A minibinder against a Rhodobacterales hydratase

The surface that this binder covered on its target, a hydratase from Rhodobacterales, consisted of a largely hydrophobic helical patch, its neighbouring loops and the open edge of a strand. The binder, 72 residues long, laid its first helix across the patch and paired its fifth strand with that edge.

Target sequence: MTLNLSSRWTPTHAEFAEFARISGDDNPIHLDDGIYAIGGFPRPVAHGTLIYARLWAMLREERPMARPELHMLVFPNPCYAGEEVRLEVTQEEEGAPVFLRAIRAIDDSELLIGELEVQ

Starting binder sequence: LRKADLNIMRVISAAMLRAETKPPIVTIPVNETVNLSDFPDVEDPETITVNSILIKKHGPGSTTLVFRTKRR

Modelled complex:
């Protein structure tokens, strides 16, 4: 049995603010625009864990009994509000690693690359 | 998003926040147990434990996380 799940998501500033409240990670890089333009991001960026939460929810909905055991995640590029993201969860066969991707739709930049070992 | 899923993400996010003032490669101790059930009346609910999270920063804007969750 294989997985080939795909979804699209356009993040919002409101989602960033809500997730900062829920997670306790209120680092200003997720909330303020303009204050960090020097040496930082020009606009607020998503928490990496917000992106992972959405991919995690896709996996859990399709495979409610899946239990990830090893989590390997890379966040190569920033995720900005208003820029559509393609979310992908794939598995070649049962017992194989689950691969995660979050991709900026406009330019195919990787926002999250993940590999899970799942029981 | 389910409550259990948010609780897992909260644990990971707290570790990432703690790593902000640390060297570029750090293992953050966590030692948290998270309930996987959204139903409070489930007896002996399934849980997972996160003991630590390895965080590696690759210069500006790129981060790697590696961690293991142990099921009960």
């Amino acid at each position: 049995m294989t997985l080939n799940l795909s979804s699209r998501w356009t993040p919002t500033h409101a989602e960033f603010a809500e997730f900062a409240r829920i997670s306790g990670d209120d680092n200003p890089i997720h909330l303020d625009d303009g204050i960090y333009a020097i040496g930082g991001f020009p606009r607020p960026v998503a928490h990496g864990t917000l992106i992972y939460a959405r991919l995690w929810a896709m996996l859990r909905e399709e495979r409610p009994m899946a239990r990830p055991e090893l989590h390997m995640l890379v966040f190569p590029n920033p995720c900005y509000a208003g820029e559509e993201v393609r979310l992908e969860v794939t598995q070649e066969e049962e017992g194989a690693p689950v691969f995660l991707r979050a991709i900026r739709a406009i330019d195919d930049s990787e926002l999250l690359i993940g590999e899970l070992e799942v029981q | 998003l389910r409550k259990a899923d948010l609780n897992i993400m909260r644990v990971i996010s707290a570790a990432m926040l703690r790593a902000e003032t640390k060297p570029p490669i750090v293992t953050i101790p966590v030692n948290e147990t998270v309930n996987l059930s959204d139903f409070p009346d489930v007896e002996d609910p399934e849980t997972i434990t996160v003991n630590s999270i390895l965080i590696k920063k690759h210069g500006p804007g790129s981060t790697t996380l590696v961690f293991r969750t142990k099921r009960r």

All structures were computed, and each change in binding reflects a prediction about the variant's interface rather than a measurement. Each variant carried one swap and was compared with the parent sequence, meaning the best design up to that point.

(1) With L36A, predicted binding was essentially unaffected. L36, in a binder loop, had rested against the target's R67, whereas the shorter alanine made no lasting contact with the target. The leucine contact therefore seemed to contribute little, and the starting design remained the parent sequence.

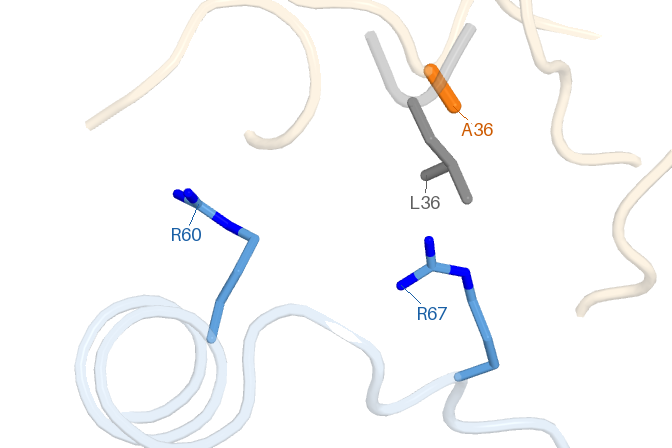
L36A beside target R60 and R67, with the old side chain in gray, the new one in orange and target residues in blue. Here and below, any dashes link polar atoms that lie close in one sampled model; the description keeps to bonds found in a majority of the models.

(2) When S13E was introduced, modelled binding was left about the same. The serine, in the binder's first helix, had formed a hydrogen bond to target T49. Glutamate preserved that bond and reached target S23 and D25, but it also brought its negative charge close to that of D25. Added packing and repulsion may have offset each other. The swap was not kept.

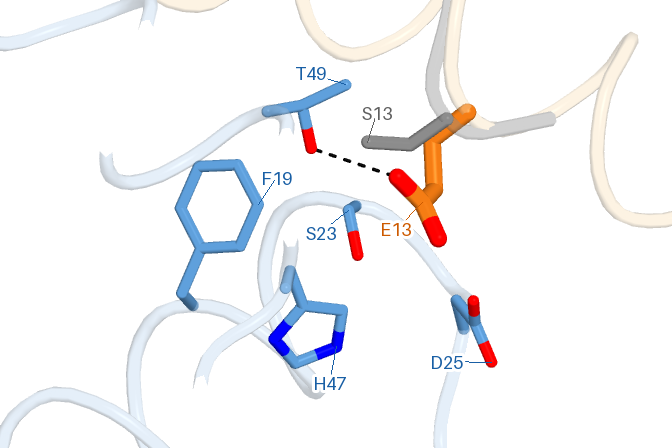
S13E among target F19, S23, D25, H47 and T49.

(3) Following G61N, the binder was expected to hold the target about as tightly as the parent sequence did. This glycine in the fifth strand had only grazed target F41, F75 and P76. Asparagine supplied a side chain that settled against F41, although a small polar amide probably gained little from an aromatic neighbour. Glycine was retained.

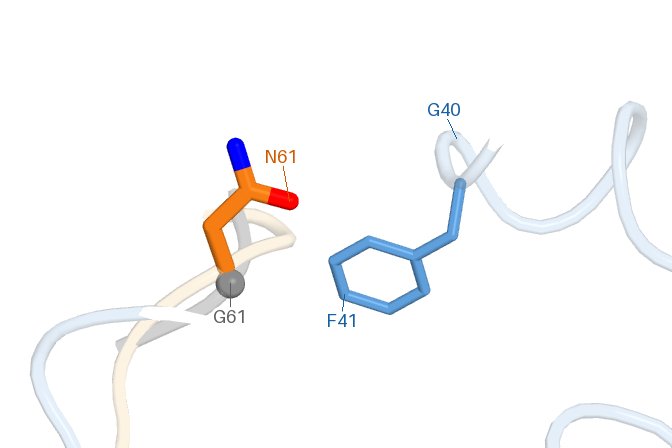
G61N next to target G40 and F41.

(4) L65S yielded a far looser binder in the prediction. The leucine, also in the fifth strand, had joined its backbone to that of target L73 by hydrogen bonding while its side chain lay against L73 and F75. Serine kept the backbone pairing but lost the packing, which suggested that pairing needed the support of a hydrophobic side chain here. The variant was set aside.

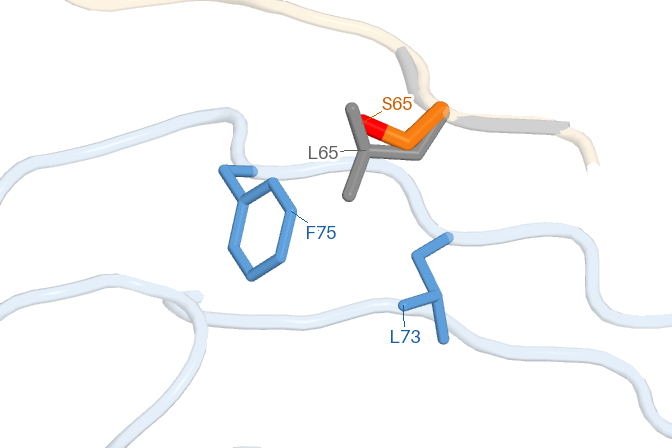
L65S opposite target L73 and F75.

(5) I8F came out ahead of the parent sequence in predicted binding. Isoleucine in the first helix had touched target W56, and phenylalanine reached both W56 and H71. The broader aromatic ring plausibly helped by spanning the target's helical patch and its strand. Other contacts shifted too: binder L1 met target R54, binder I48 met W56, and binder M9 left target T49. I8F was carried forward.

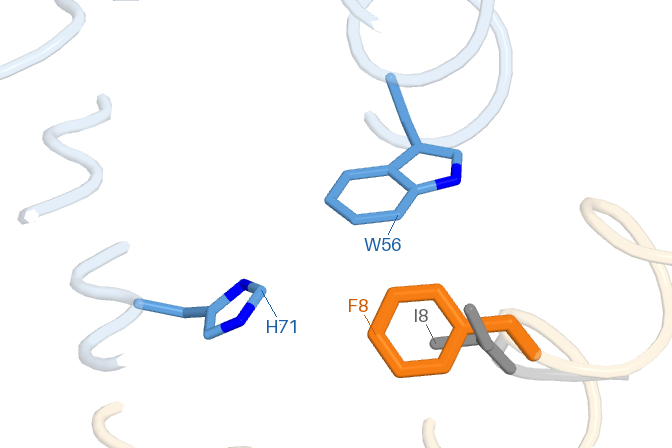
I8F with target W56 and H71.

(6) L65P made the binder far worse in its computed binding. The leucine had provided backbone pairing with target L73 and packing against L73 and F75, but the proline variant could not be placed reliably on the target, so its contacts were unknown. Proline lacks an amide hydrogen and restricts the backbone, and it probably disrupted the paired strand. Leucine stayed.

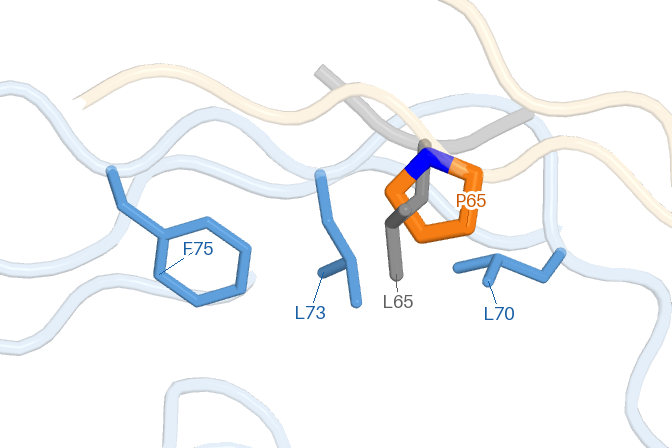
L65P with target L70, L73 and F75.

(7) In the case of S13Y, predicted binding suffered. Tyrosine gave up the serine's hydrogen bond to target T49 and lay against G24 and D25 instead. Along the same binder helix, F8, I12 and L17 lost their contacts with target H71, T49 and D25, respectively, although new contacts formed elsewhere. The missing bond and a helix nudged by the bulky ring were both plausible causes. The swap was dropped.

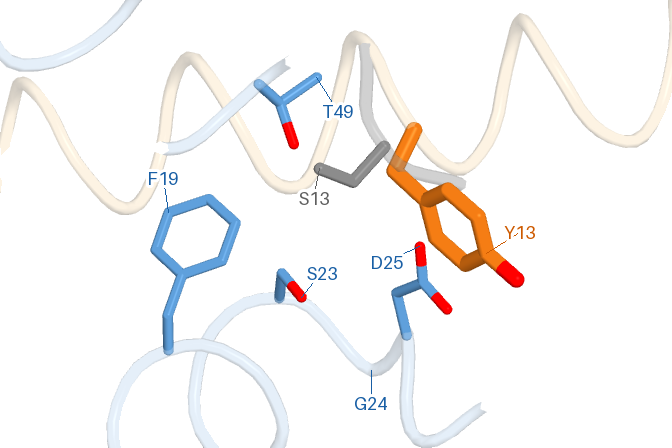
S13Y among target F19, S23, G24, D25 and T49.

(8) When L65F was placed in the parent sequence, modelled binding was weakened. Phenylalanine kept the backbone bond to target L73 and, like leucine, leaned on L73 and F75, so the contacts did not explain the loss. Taken with the serine and proline variants, the result suggested that the site favored leucine's shape as well as its hydrophobicity. The parent sequence stood.

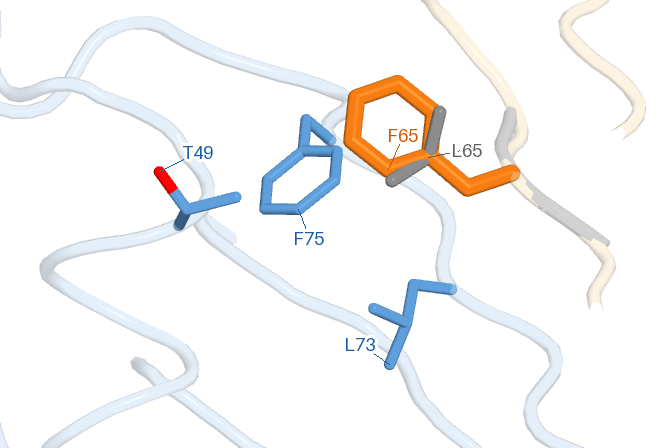
L65F near target T49, L73 and F75.

(9) After A4Q, the binder was predicted to bind about as tightly as before. Neither alanine nor glutamine at this position early in the first helix kept any steady hold on the target. Target R60 gained packing from binder L36 and a salt bridge from binder E46, without evident benefit. The swap was not carried forward.

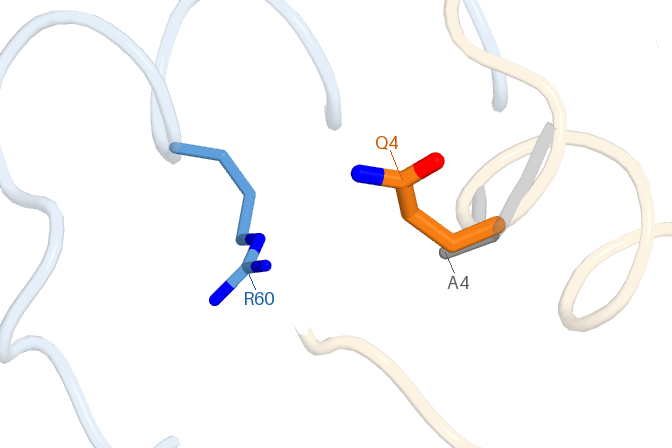
A4Q shown with target R60.

(10) R68K gave a binder computed to be roughly equivalent to the parent sequence. Arginine and lysine both lay along target L70 from this position in the fifth strand. Each has a hydrocarbon stem ending in a positive charge, and either stem could presumably serve as a partner for the leucine. Arginine was retained.

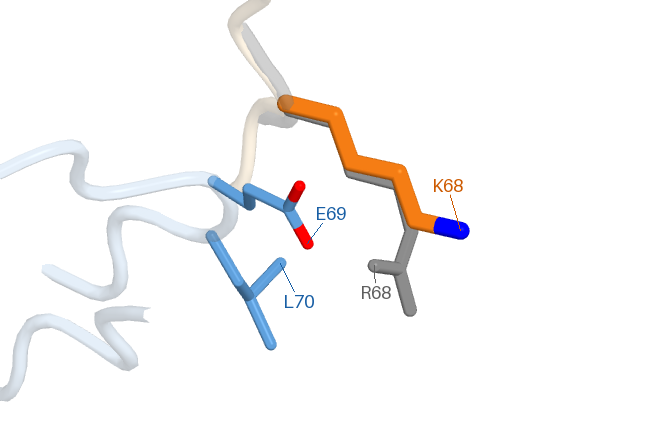
R68K beside target E69 and L70.

(11) M9Y fell far behind the parent sequence in predicted binding. From the first helix, methionine had nestled among target F19, Y52, A53 and W56. Tyrosine touched the same residues, but binder F8 and I48 lost contact with W56, and binder I12 with Y52. A rigid ring with a polar tip probably fitted poorly where a flexible nonpolar chain had lain, and held its neighbours off the surface. Methionine stayed.

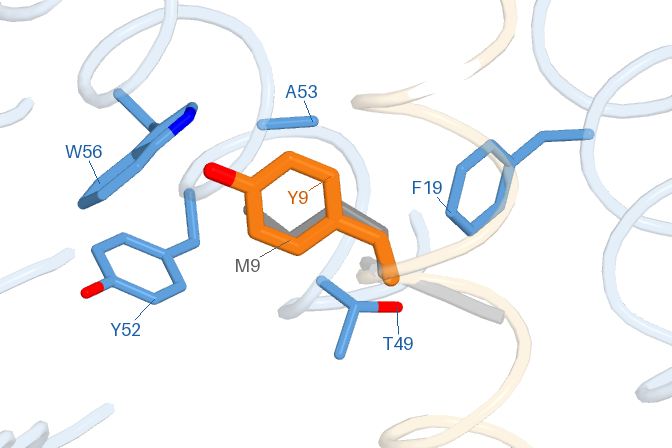
M9Y among target F19, T49, Y52, A53 and W56.

(12) A14Q made the design bind better, according to the prediction. Alanine at this position in the first helix had no persistent contact with the target, whereas glutamine formed a hydrogen bond to the backbone of target S23. Its length and terminal amide apparently allowed it to add a polar link at the edge of the site without disturbing other contacts. A14Q joined I8F in the parent sequence.

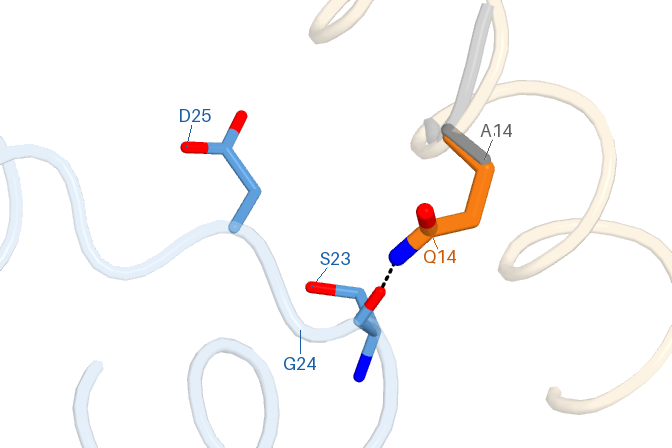
A14Q near target S23, G24 and D25.

(13) As for D5I, computed binding hardly moved. Aspartate in the first helix had both packed against and hydrogen-bonded to target W56, and had formed a salt bridge with R60. Isoleucine replaced these with nonpolar contacts to A53, W56 and A57, while binder E46 took up a salt bridge with R60. The exchange of polar for hydrophobic interactions seemed about even, and aspartate was kept.

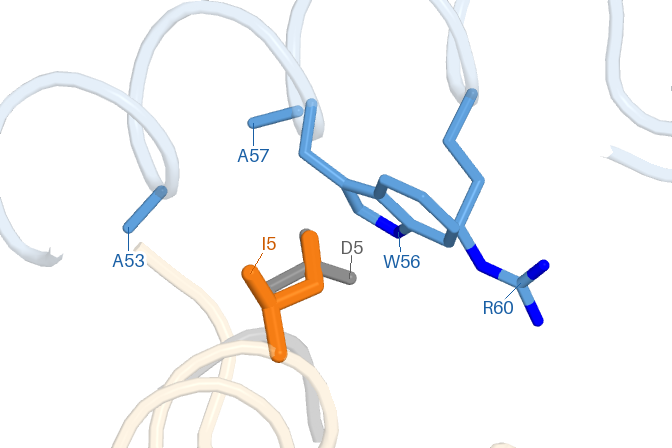
D5I with target A53, W56, A57 and R60.

(14) When L1G was introduced, predicted binding was left essentially unchanged. The leucine at the binder's amino terminus had sat against target A53, while glycine merely brushed R60. Binder I48 also lost its contact with target W56. Chain ends are often mobile, which may be why this leucine counted for little. The parent sequence was unaltered.

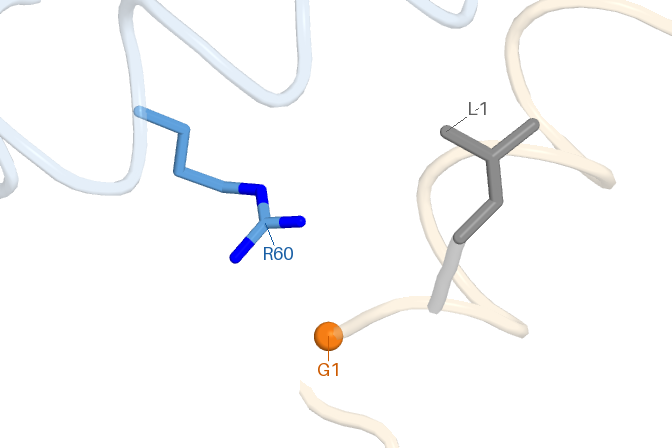
L1G near target R60, with the old binder laid onto the new pose.

(15) Following R71W, the binder was expected to grip the target more tightly. Arginine, late in the fifth strand, had hydrogen-bonded to the backbone of target P64 and A66 and rested on R67, but its positive charge lay near that of R60. Tryptophan packed against W56, R60, R67 and P68 and bonded to the P68 backbone. Relief of repulsion and the broad indole surface probably outweighed the lost interactions, which included the salt bridge from binder D5 to R60. R71W was carried forward.

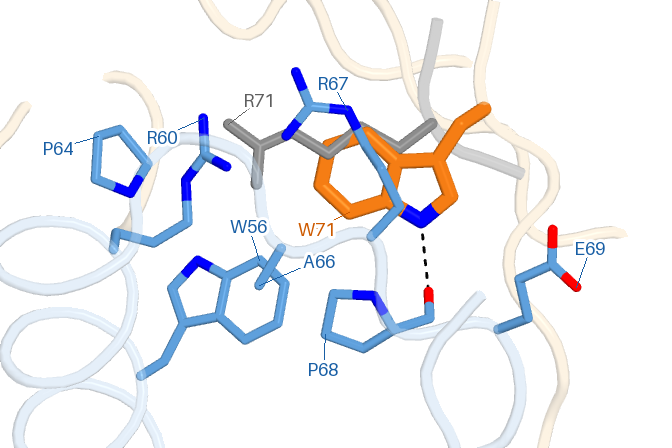
R71W among target W56, R60, P64, A66, R67, P68 and E69.

(16) S13Q produced a binder on a par with the parent sequence in modelled affinity. Glutamine preserved the hydrogen bond to target T49, added another to D25, and touched F19, S23, H47 and T49. Meanwhile binder L6 left target I22, and binder E20 lost its bond to target N27. As with glutamate, a flexible side chain that kept the T49 bond appeared tolerable without being an advantage. Serine remained.

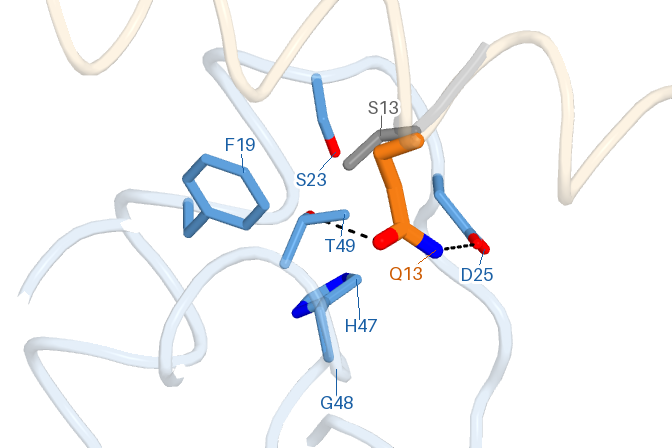
S13Q among target F19, S23, D25, H47, G48 and T49.

(17) E20K came out level with the parent sequence in the prediction. Glutamate in the first helix had formed a hydrogen bond to target N27 while lying near the similarly charged D25. Lysine removed that repulsion but made only glancing contact with N27, so a favorable and an unfavorable interaction may have disappeared together. The swap was not adopted.

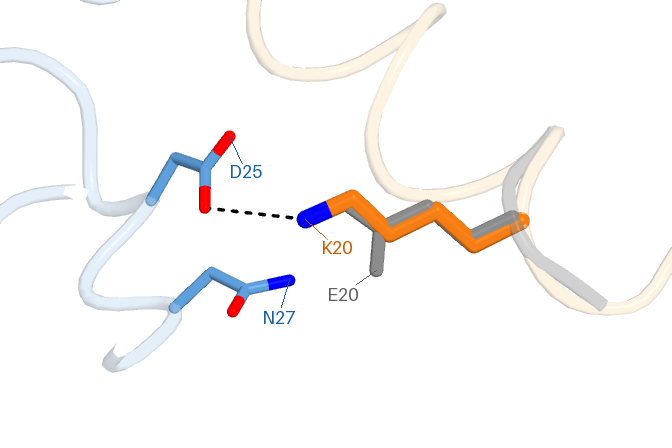
E20K beside target D25 and N27.

(18) T63W made no appreciable difference to predicted binding. Threonine and tryptophan in the fifth strand each formed a backbone hydrogen bond with target F75, and the large ring found no packing of its own. Binder S62 gained a bond to the F75 backbone, to no clear effect. Position 63 seemed to act through its main chain, and threonine was kept.

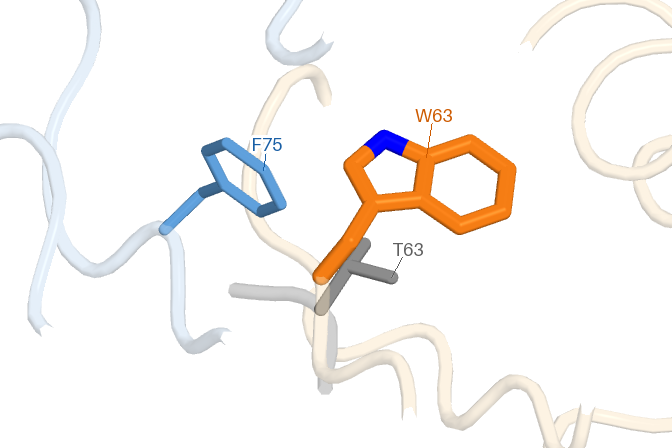
T63W opposite target F75.

The best design overall combined I8F, A14Q and R71W. Its predicted binding was far better than that of the starting design, and its interface was modelled with confidence.

Final binder sequence: LRKADLNFMRVISQAMLRAETKPPIVTIPVNETVNLSDFPDVEDPETITVNSILIKKHGPGSTTLVFRTKWR

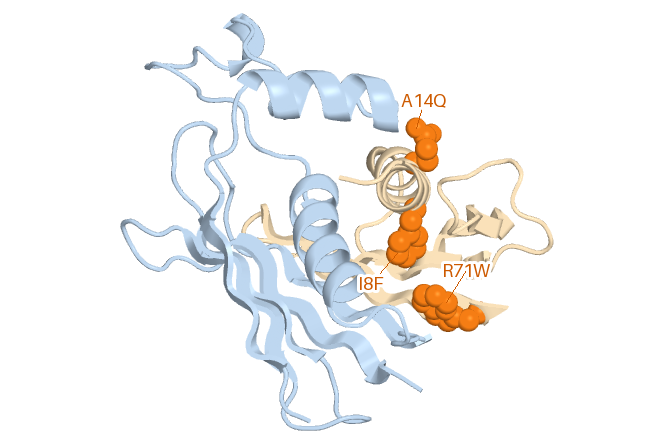
The whole final complex, with the target in pale blue, the binder in pale orange and the side chains that differ from the start as orange spheres.

On the target's helical patch, the predictions favored closely fitted hydrophobic groups: a flexible methionine at binder position 9, among target F19, Y52, A53 and W56, and an aromatic ring at position 8, reaching W56 and H71. Farther along the binder helix they favored polar side chains, with position 13 able to bond to target T49 and position 14 long enough to reach the backbone of target S23.

Along the target's strand edge, they favored uninterrupted backbone pairing, leucine at binder position 65 against target L73 and F75, and a large neutral aromatic at position 71 in place of a positive charge near target R60 and R67. The swaps tried at binder positions 1, 4, 5, 20, 36, 61, 63 and 68 mattered little. The choices to avoid, on these predictions, were tyrosine at positions 9 and 13, and serine, proline or phenylalanine at position 65.